Substitutions in a minibinder against the PTS system mannose-specific EIIBCA component from Bacillota

Target sequence: MNISSIMSKNIIFLGLSASSREEAVRTMADGMVQYGYVSDKEKYLAAVRERENEGTTGIGFGVAIPHGKSDGVKSPCLAYARLAAPVDWNSFDGKPVTSVFLIGVPEKNAGNDHLKILIAISKRLMHEDFRQKLAQAATPEEILEVIKSIDE

Starting binder sequence: DELEELLDELEEVLEDTDIDDDLADEIYELVQEAMRVYFKAKSGGDDDDEDELAKLIEKLPDIIKKIIDADEEDDDD

The two are predicted to dock like this:
């Protein structure tokens, strides 16, 4: 699985305006619909909400990884947002979120893509230099370059 | 560091092996819990957080073995 192949510049949002977790995820999902990754937005958002209700995806250090597996997703996709202002995510370290990875996978994904994507992203997020590179990136192209390092 | 090495091994085995939904759910839950505890411990956790992380790390080799065993069963054709 090439993580960089499931993210495009069209679903990278630098300076996303949102006042809540739900608004941020919905706005990112709108992009996934617009660019053909998601066919049923409300079904996908329900899956993301259900996962979040099991326990926050705000992992700390200003990062959240909301995700959902749903028949509303056409193909595996990974969106990234840097929020214009910090948003409460009930994060594990009590700090608000500014970096969001939104992950979508089809319900009938035989390659275990959901698990593979989560492991790959989470593993890189353990490293402060990876988190710093994301924070310093000024363009969607620069975000894609950082994400490409996951595959290397 | 120990968690990362185990995640590296898990990632490698998963690239080579398809697993059923029940095992995938088990792995998903374990990884989510390990990441939760890892990040809590790294953001100012205490001795209880470090103990919990150690227990979760002890479970990962067992799950990796389950994946390997499932692959070997498929190879018996």
């Amino acid at each position: 699985m090439n993580i960089s192949s499931i993210m495009s510049k069209n679903i990278i949002f630098l300076g996303l305006s949102a006042s809540s977790r739900e608004e941020a995820v919905r706005t990112m999902a709108d992009g996934m619909v617009q660019y053909g990754y998601v066919s049923d937005k409300e079904k996908y958002l329900a899956a993301v909400r259900e996962r979040e209700n099991e326990g926050t995806t705000g992992i700390g250090f200003g990062v959240a990884i909301p995700h959902g597996k749903s028949d509303g997703v056409k193909s595996p996709c990974l969106a990234y947002a840097r929020l214009a202002a910090p948003v409460d995510w009930n994060s594990f370290d009590g700090k608000p979120v500014t970096s969001v990875f939104l992950i979508g996978v089809p319900e009938k994904n035989a390659g275990n893509d959901h698990l593979k994507i989560l492991i790959a992203i989470s593993k890189r997020l353990m490293h402060e230099d990876f988190r710093q590179k994301l924070a310093q990136a000024a363009t969607p192209e620069e975000i894609l370059e950082v994400i490409k390092s996951i595959d290397e | 560091d120990e968690l990362e090495e185990l995640l590296d091994e898990l990632e490698e085995v998963l690239e080579d092996t398809d697993i059923d939904d029940d095992l995938a759910d088990e792995i998903y839950e374990l990884v989510q819990e390990a990441m939760r505890v890892y990040f809590k411990a790294k953001s100012g956790g205490d001795d209880d957080d470090e103990d919990e992380l150690a227990k979760l790390i002890e479970k990962l080799p067992d799950i990796i073995k389950k994946i390997i065993d499932a692959d070997e069963e498929d190879d018996d054709d």

All structures and binding effects described here are predicted by computation, and none has been measured.

Trial 1. The starting binder, which is the first baseline, receives lysine in place of Leu10, methionine in place of Leu14 and aspartate in place of Ala24. Leu10 rests on target Ile119, Leu14 lies against target Leu115 and Lys116, and Ala24 grazes target Asn112 and Leu115. Against the baseline, this set likely loses on binding by a wide margin. No reliable bound structure emerges. Placing charges beside the target's nonpolar side chains may be costly, but the three effects cannot be separated.

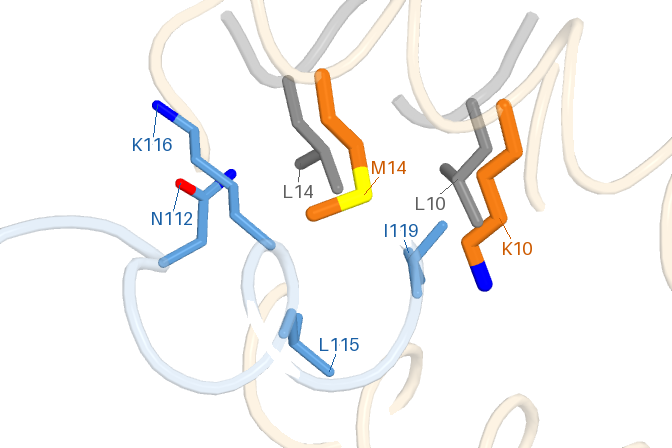
Methionine in place of Leu14 and lysine in place of Leu10, with old side chains gray, new ones orange and target Asn112, Leu115, Lys116 and Ile119 blue. Throughout, dashed lines are the polar contacts of just the one model drawn; the text counts only contacts that most of the models share.

Trial 2. The binder takes isoleucine in place of Glu11, tryptophan in place of Lys40 and histidine in place of Ser43. Glu11 touches target Ile119 and forms a salt bridge with target Lys123, while Lys40 and Ser43 meet target Phe92 and Asp93, respectively. Due to these substitutions, the predicted interaction is undermined. Ile11 contacts target Ile119 and Ala120, Trp40 shifts to target Asp93, and His43 reaches target Phe61. The new packing may not repay the loss of the salt bridge and of binder Gln32's hydrogen bond to target Arg51.

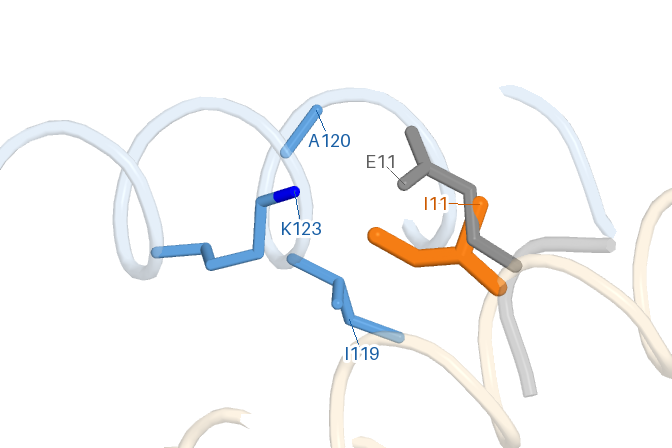
Isoleucine in place of Glu11, with target Ile119, Ala120 and Lys123.

Trial 3. The binder has glutamine in place of Leu3, alanine in place of Glu4 and valine in place of Ala24. Leu3 leans on target Met126, Glu4 touches target Lys123 and hydrogen-bonds to target His127, and Ala24 skims target Asn112 and Leu115. Judged against the baseline, the trio is predicted to confer greatly diminished binding. Gln3 still meets target Met126, Ala4 loses the hydrogen bond and most contact, and Val24 presses on target Gly111 and Asn112. A weaker nonpolar grip at the start of the first helix is one possible cause.

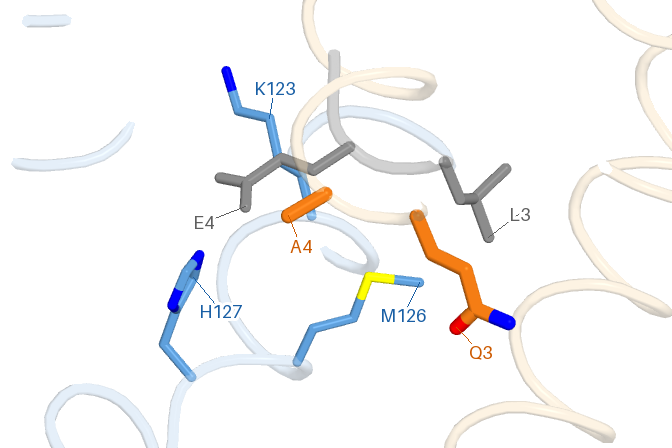
Alanine in place of Glu4 and glutamine in place of Leu3, with target Lys123, Met126 and His127.

Trial 4. Next come asparagine in place of Glu4, isoleucine in place of Arg36 and valine in place of Lys40. The binder's Glu4 engages target Lys123 and His127, and both its basic residues lie on target Phe92. Against the baseline, the combination likely ties on binding. Asn4 hydrogen-bonds to the backbone of target Lys123 and touches target Met126. Ile36 and Val40 keep the Phe92 contact, adding target Ile59 and Asp93, respectively. Gains and losses elsewhere may cancel, and the baseline stays.

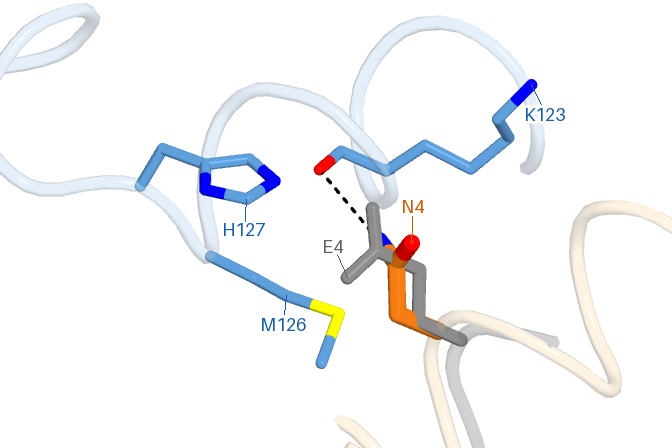
Asparagine in place of Glu4, with target Lys123, Met126 and His127.

Trial 5. The binder receives isoleucine in place of Leu10, arginine in place of Ile27 and asparagine in place of Gln32. Leu10 covers target Ile119, Ile27 covers target Leu115, and Gln32 hydrogen-bonds to target Arg51. Due to these substitutions, the modelled interaction is severely undermined. The binder finds no dependable placement. Arginine's long, charged side chain may suit Leu115 poorly, though altered branching at position 10 or shorter reach at 32 could also contribute.

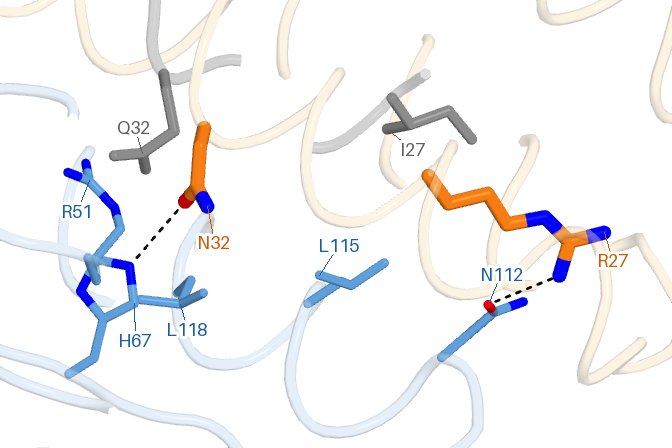
Asparagine in place of Gln32 and arginine in place of Ile27, with target Arg51, His67, Asn112, Leu115 and Leu118.

Trial 6. The only substitution is glutamine in place of Lys40, a binder residue resting on target Phe92. Judged against the baseline, it is expected to confer essentially no change in binding. Gln40 keeps the same contact, which suggests that the side chain's carbon atoms matter more here than its positive charge. Lysine is retained.

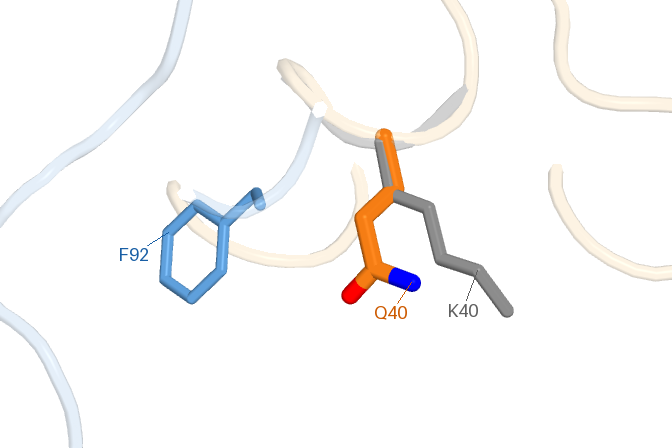
Glutamine in place of Lys40, with target Phe92.

Trial 7. The binder carries glutamine in place of Leu3 and methionine in place of Lys42. Leu3 sits against target Met126, while Lys42 only brushes target Phe61. Against the baseline, the pair likely loses on binding. Met42 settles onto Phe61, but Gln3 now hardly reaches Met126. Both designs with Gln3 fall behind, hinting that this target methionine prefers a nonpolar partner, although neither tests the substitution alone.

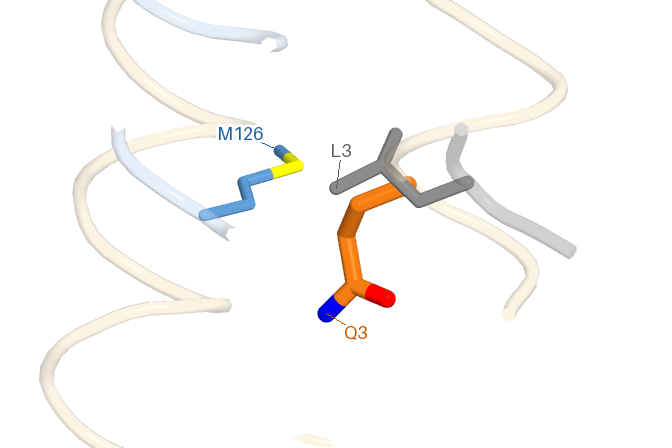
Glutamine in place of Leu3, with target Met126.

Trial 8. This trial puts phenylalanine in place of Glu4, the binder residue that touches target Lys123 and hydrogen-bonds to target His127. Due to this substitution, the predicted interaction is neither reinforced nor undermined to any clear degree. The ring lies against target Lys123, Met126 and His127, so broader packing may offset the missing hydrogen bond. Glutamate stays.

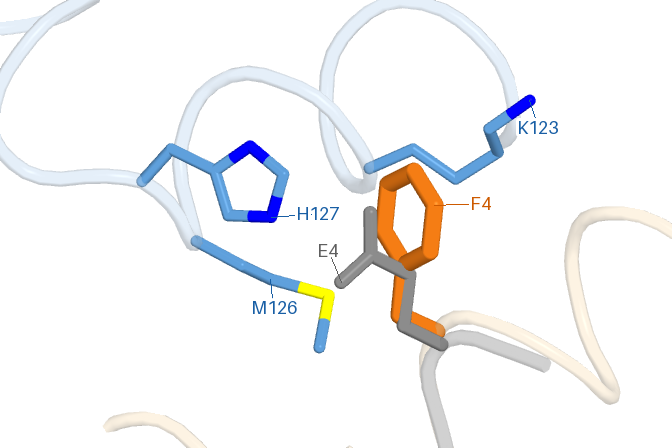
Phenylalanine in place of Glu4, with target Lys123, Met126 and His127.

Trial 9. The binder takes phenylalanine in place of Val31, which touches target Ile119, and glutamate in place of Lys40, which touches target Phe92. Judged against the baseline, the pair confers about the same predicted binding. Phe31 spreads across target Leu118, Ile119 and Ser122, and Glu40 remains on Phe92. A larger side chain and a reversed charge both seem tolerated, but neither is carried forward.

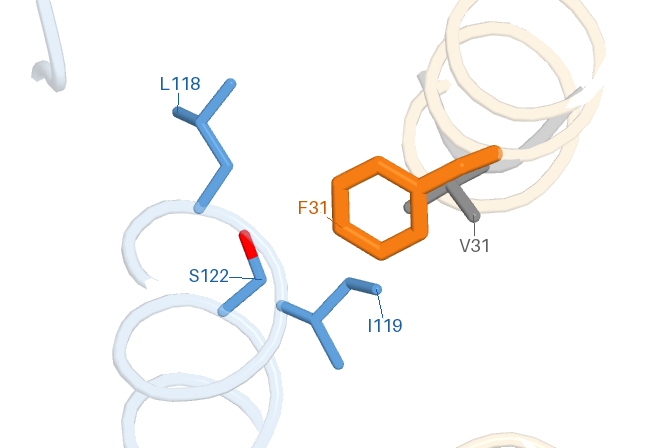
Phenylalanine in place of Val31, with target Leu118, Ile119 and Ser122.

Trial 10. The single substitution is phenylalanine in place of Tyr28. This binder tyrosine hydrogen-bonds to target Arg51 and His67 and nestles among target His67, His114 and Leu118. Against the baseline, phenylalanine likely wins on binding. The ring keeps its packing partners and adds target Leu115, while binder Asp18 and Glu29 form salt bridges with target Lys116 and Arg51, respectively. Removing a hydroxyl from water has a cost, which its hydrogen bonds may not have repaid here. Phe28 enters the baseline.

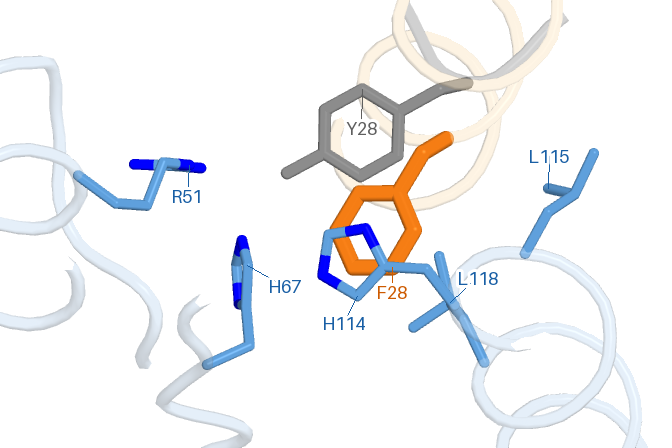
Phenylalanine in place of Tyr28, with target Arg51, His67, His114, Leu115 and Leu118.

Trial 11. The binder receives methionine in place of Gln32 and lysine in place of Arg36. In the current baseline, Gln32 hydrogen-bonds to target Arg51 and touches target Leu118. Arg36 lies on target Ile59 and Phe92 and hydrogen-bonds to the backbone of target Thr56, close to the like charge of Arg51. Due to the pair, the modelled interaction is reinforced. Met32 trades its hydrogen bond for packing among target Thr57, Ile59 and Leu118. Lys36 keeps arginine's contacts, including the nearby like charge, and adds packing on Thr56. A better nonpolar fit is plausible, though the credit cannot be divided. Both join the baseline.

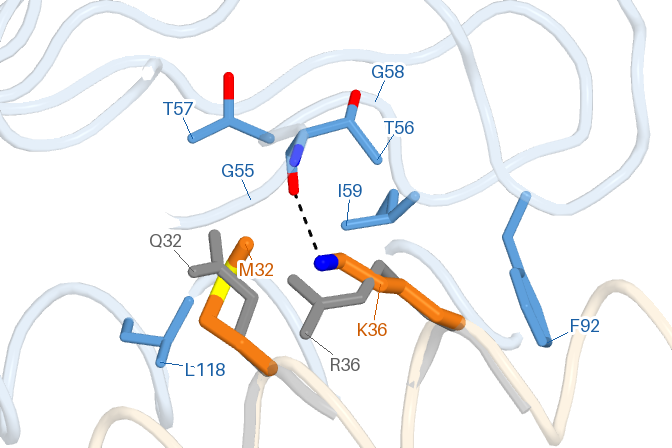
Lysine in place of Arg36 and methionine in place of Gln32, with target Thr56, Thr57, Ile59, Phe92 and Leu118.

Trial 12. The binder has methionine in place of Leu7, threonine in place of Met35 and tyrosine in place of Lys40. Leu7 meets target Lys123, Met35 lies over target Ser122 and Met126, and Lys40 meets target Phe92. Judged against the baseline, the set is predicted to confer diminished binding. Met7 extends to target Ile119, Ser122 and Met126, and Tyr40 adds target Asp93, but Thr35 makes only faint contact. The short, polar threonine may leave a gap that the added contacts cannot make up for.

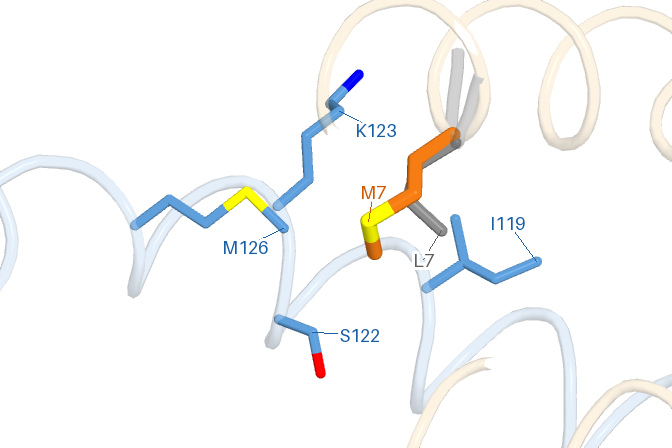
Methionine in place of Leu7, with target Ile119, Ser122, Lys123 and Met126.

Trial 13. The substitutions are alanine in place of Phe28 and tyrosine in place of Lys36. Binder Phe28 fits among target His67, His114, Leu115 and Leu118, while Lys36 touches target Thr56, Ile59 and Phe92 and hydrogen-bonds to the Thr56 backbone. Against the baseline, the pair likely loses heavily on binding. Ala28 scarcely reaches the ring's former partners, and Tyr36 keeps only Phe92. Binder Asp21 and Ala24 also let go of target Gly111. Loosening two anchors at once probably explains the drop.

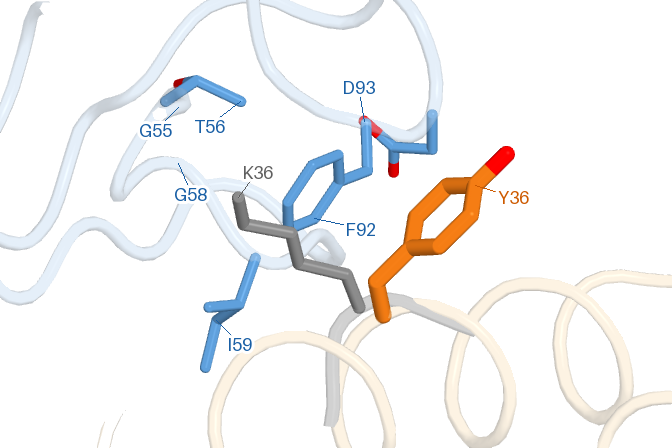
Tyrosine in place of Lys36, with target Thr56, Ile59, Phe92 and Asp93.

Trial 14. The binder takes leucine in place of Glu4, arginine in place of Leu10 and asparagine in place of Phe39. Glu4 now contacts target Met126 and His127, Leu10 contacts target Ile119, and Phe39 sits among target Ile59, Gly60, Phe61, Leu125 and Met126. Due to these substitutions, the predicted interaction is sharply undermined. No trustworthy complex is obtained. A small amide seems a poor replacement for a ring in such nonpolar surroundings, although the change at position 10 is also suspect.

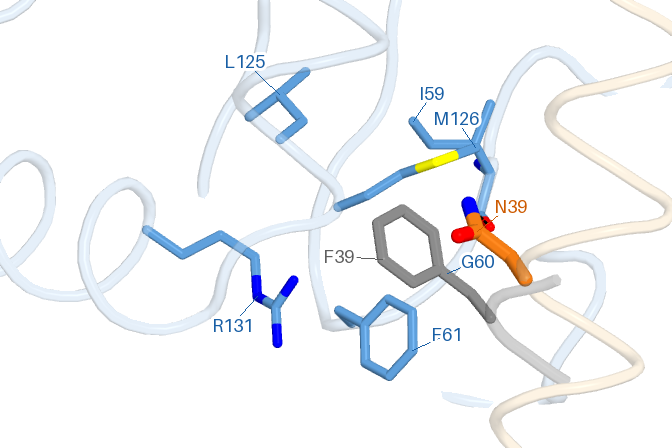
Asparagine in place of Phe39, with target Ile59, Gly60, Phe61, Leu125 and Met126.

Trial 15. The binder carries aspartate in place of Glu4, lysine in place of Leu10 and isoleucine in place of Phe28. Glu4 hydrogen-bonds to target His127, Leu10 rests on target Ile119, and Phe28 meets target His67, His114, Leu115 and Leu118. Judged against the baseline, the trio is expected to confer much diminished binding. The bound arrangement is too uncertain to interpret. Isoleucine may not fill the ring's space. Also, every replacement of Leu10, even a nonpolar one, has coincided with this uncertainty, so leucine's shape may matter.

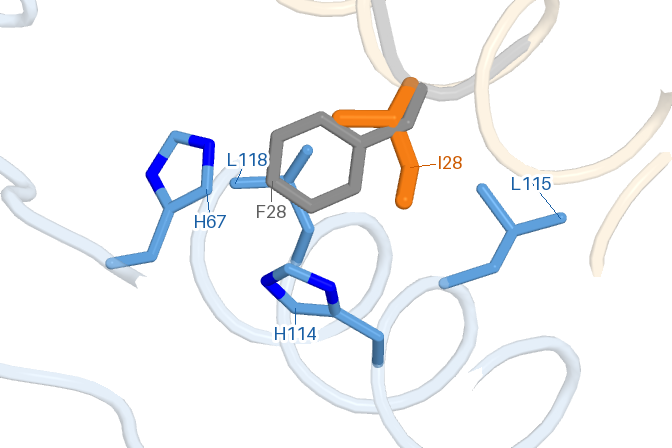
Isoleucine in place of Phe28, with target His67, His114, Leu115 and Leu118.

Trial 16. The binder receives alanine in place of Thr17, alanine in place of Ile27 and threonine in place of Gly44. Thr17, in a loop, grazes target Asn112, Ile27 rests on target Leu115, and Gly44 has no lasting contact. Against the baseline, the set likely wins on binding. Ala17 lightly touches target Asn112 and Lys116, Ala27 still meets Leu115, and Thr44 stays clear of the target. Binder Met32 and Val37 gain contact with target His67 and Phe92, respectively. The second helix may seat better, but the contacts offer no clear explanation. All three are kept.

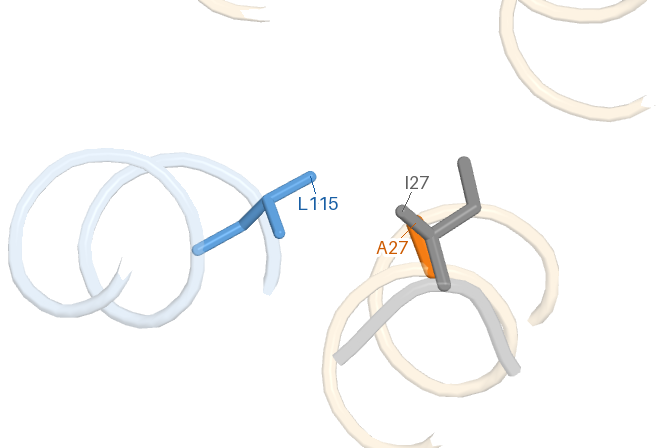
Alanine in place of Ile27, with target Leu115.

The best design overall combines Ala17, Ala27, Phe28, Met32, Lys36 and Thr44. It is predicted to bind far better than the starting binder, and its interface is modelled with confidence.

Final binder sequence: DELEELLDELEEVLEDADIDDDLADEAFELVMEAMKVYFKAKSTGDDDDEDELAKLIEKLPDIIKKIIDADEEDDDD

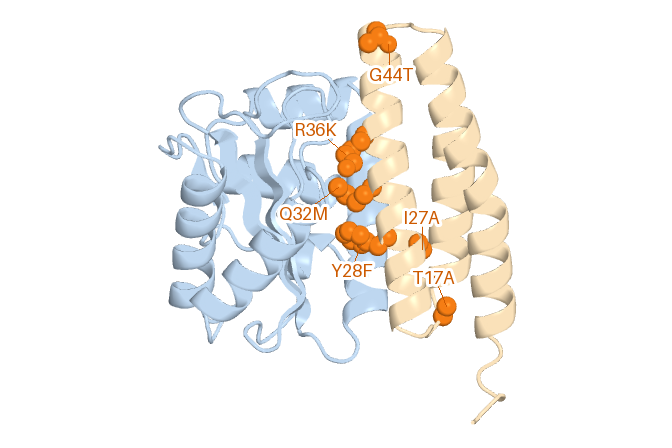
The whole final complex, with the target pale blue, the binder pale orange and side chains that differ from the start as orange spheres.

The predictions favor a binder that covers the target's helical stretch from Leu115 to Met126, and the neighboring Ile59 and Phe61, with well-fitted nonpolar side chains. On the binder's second helix, the clearest preference is phenylalanine at 28, beside target His67, His114 and Leu118. Grouped substitutions also support methionine at 32 and 35, phenylalanine at 39, and lysine at 36, which reaches the backbone of target Thr56. Alanine appears sufficient at 27. On the first helix, the predictions favor keeping leucines at 3, 10 and 14, with Asp8 and Glu11 paired to target Lys123. Further salt bridges join binder Asp25 and Glu29 to target Lys69 and Arg51.

Binder positions 4, 31 and 40 allow some variation without predicted gain, although both designs with an aromatic residue at 40 fall behind. The predictions, mostly from combined substitutions, argue against replacing Leu10, putting charge at 27, or shrinking the side chains at 28, 35 and 39. Extra contacts alone do not ensure better predicted binding, and a hydrogen bond can be worth giving up for a closer nonpolar fit.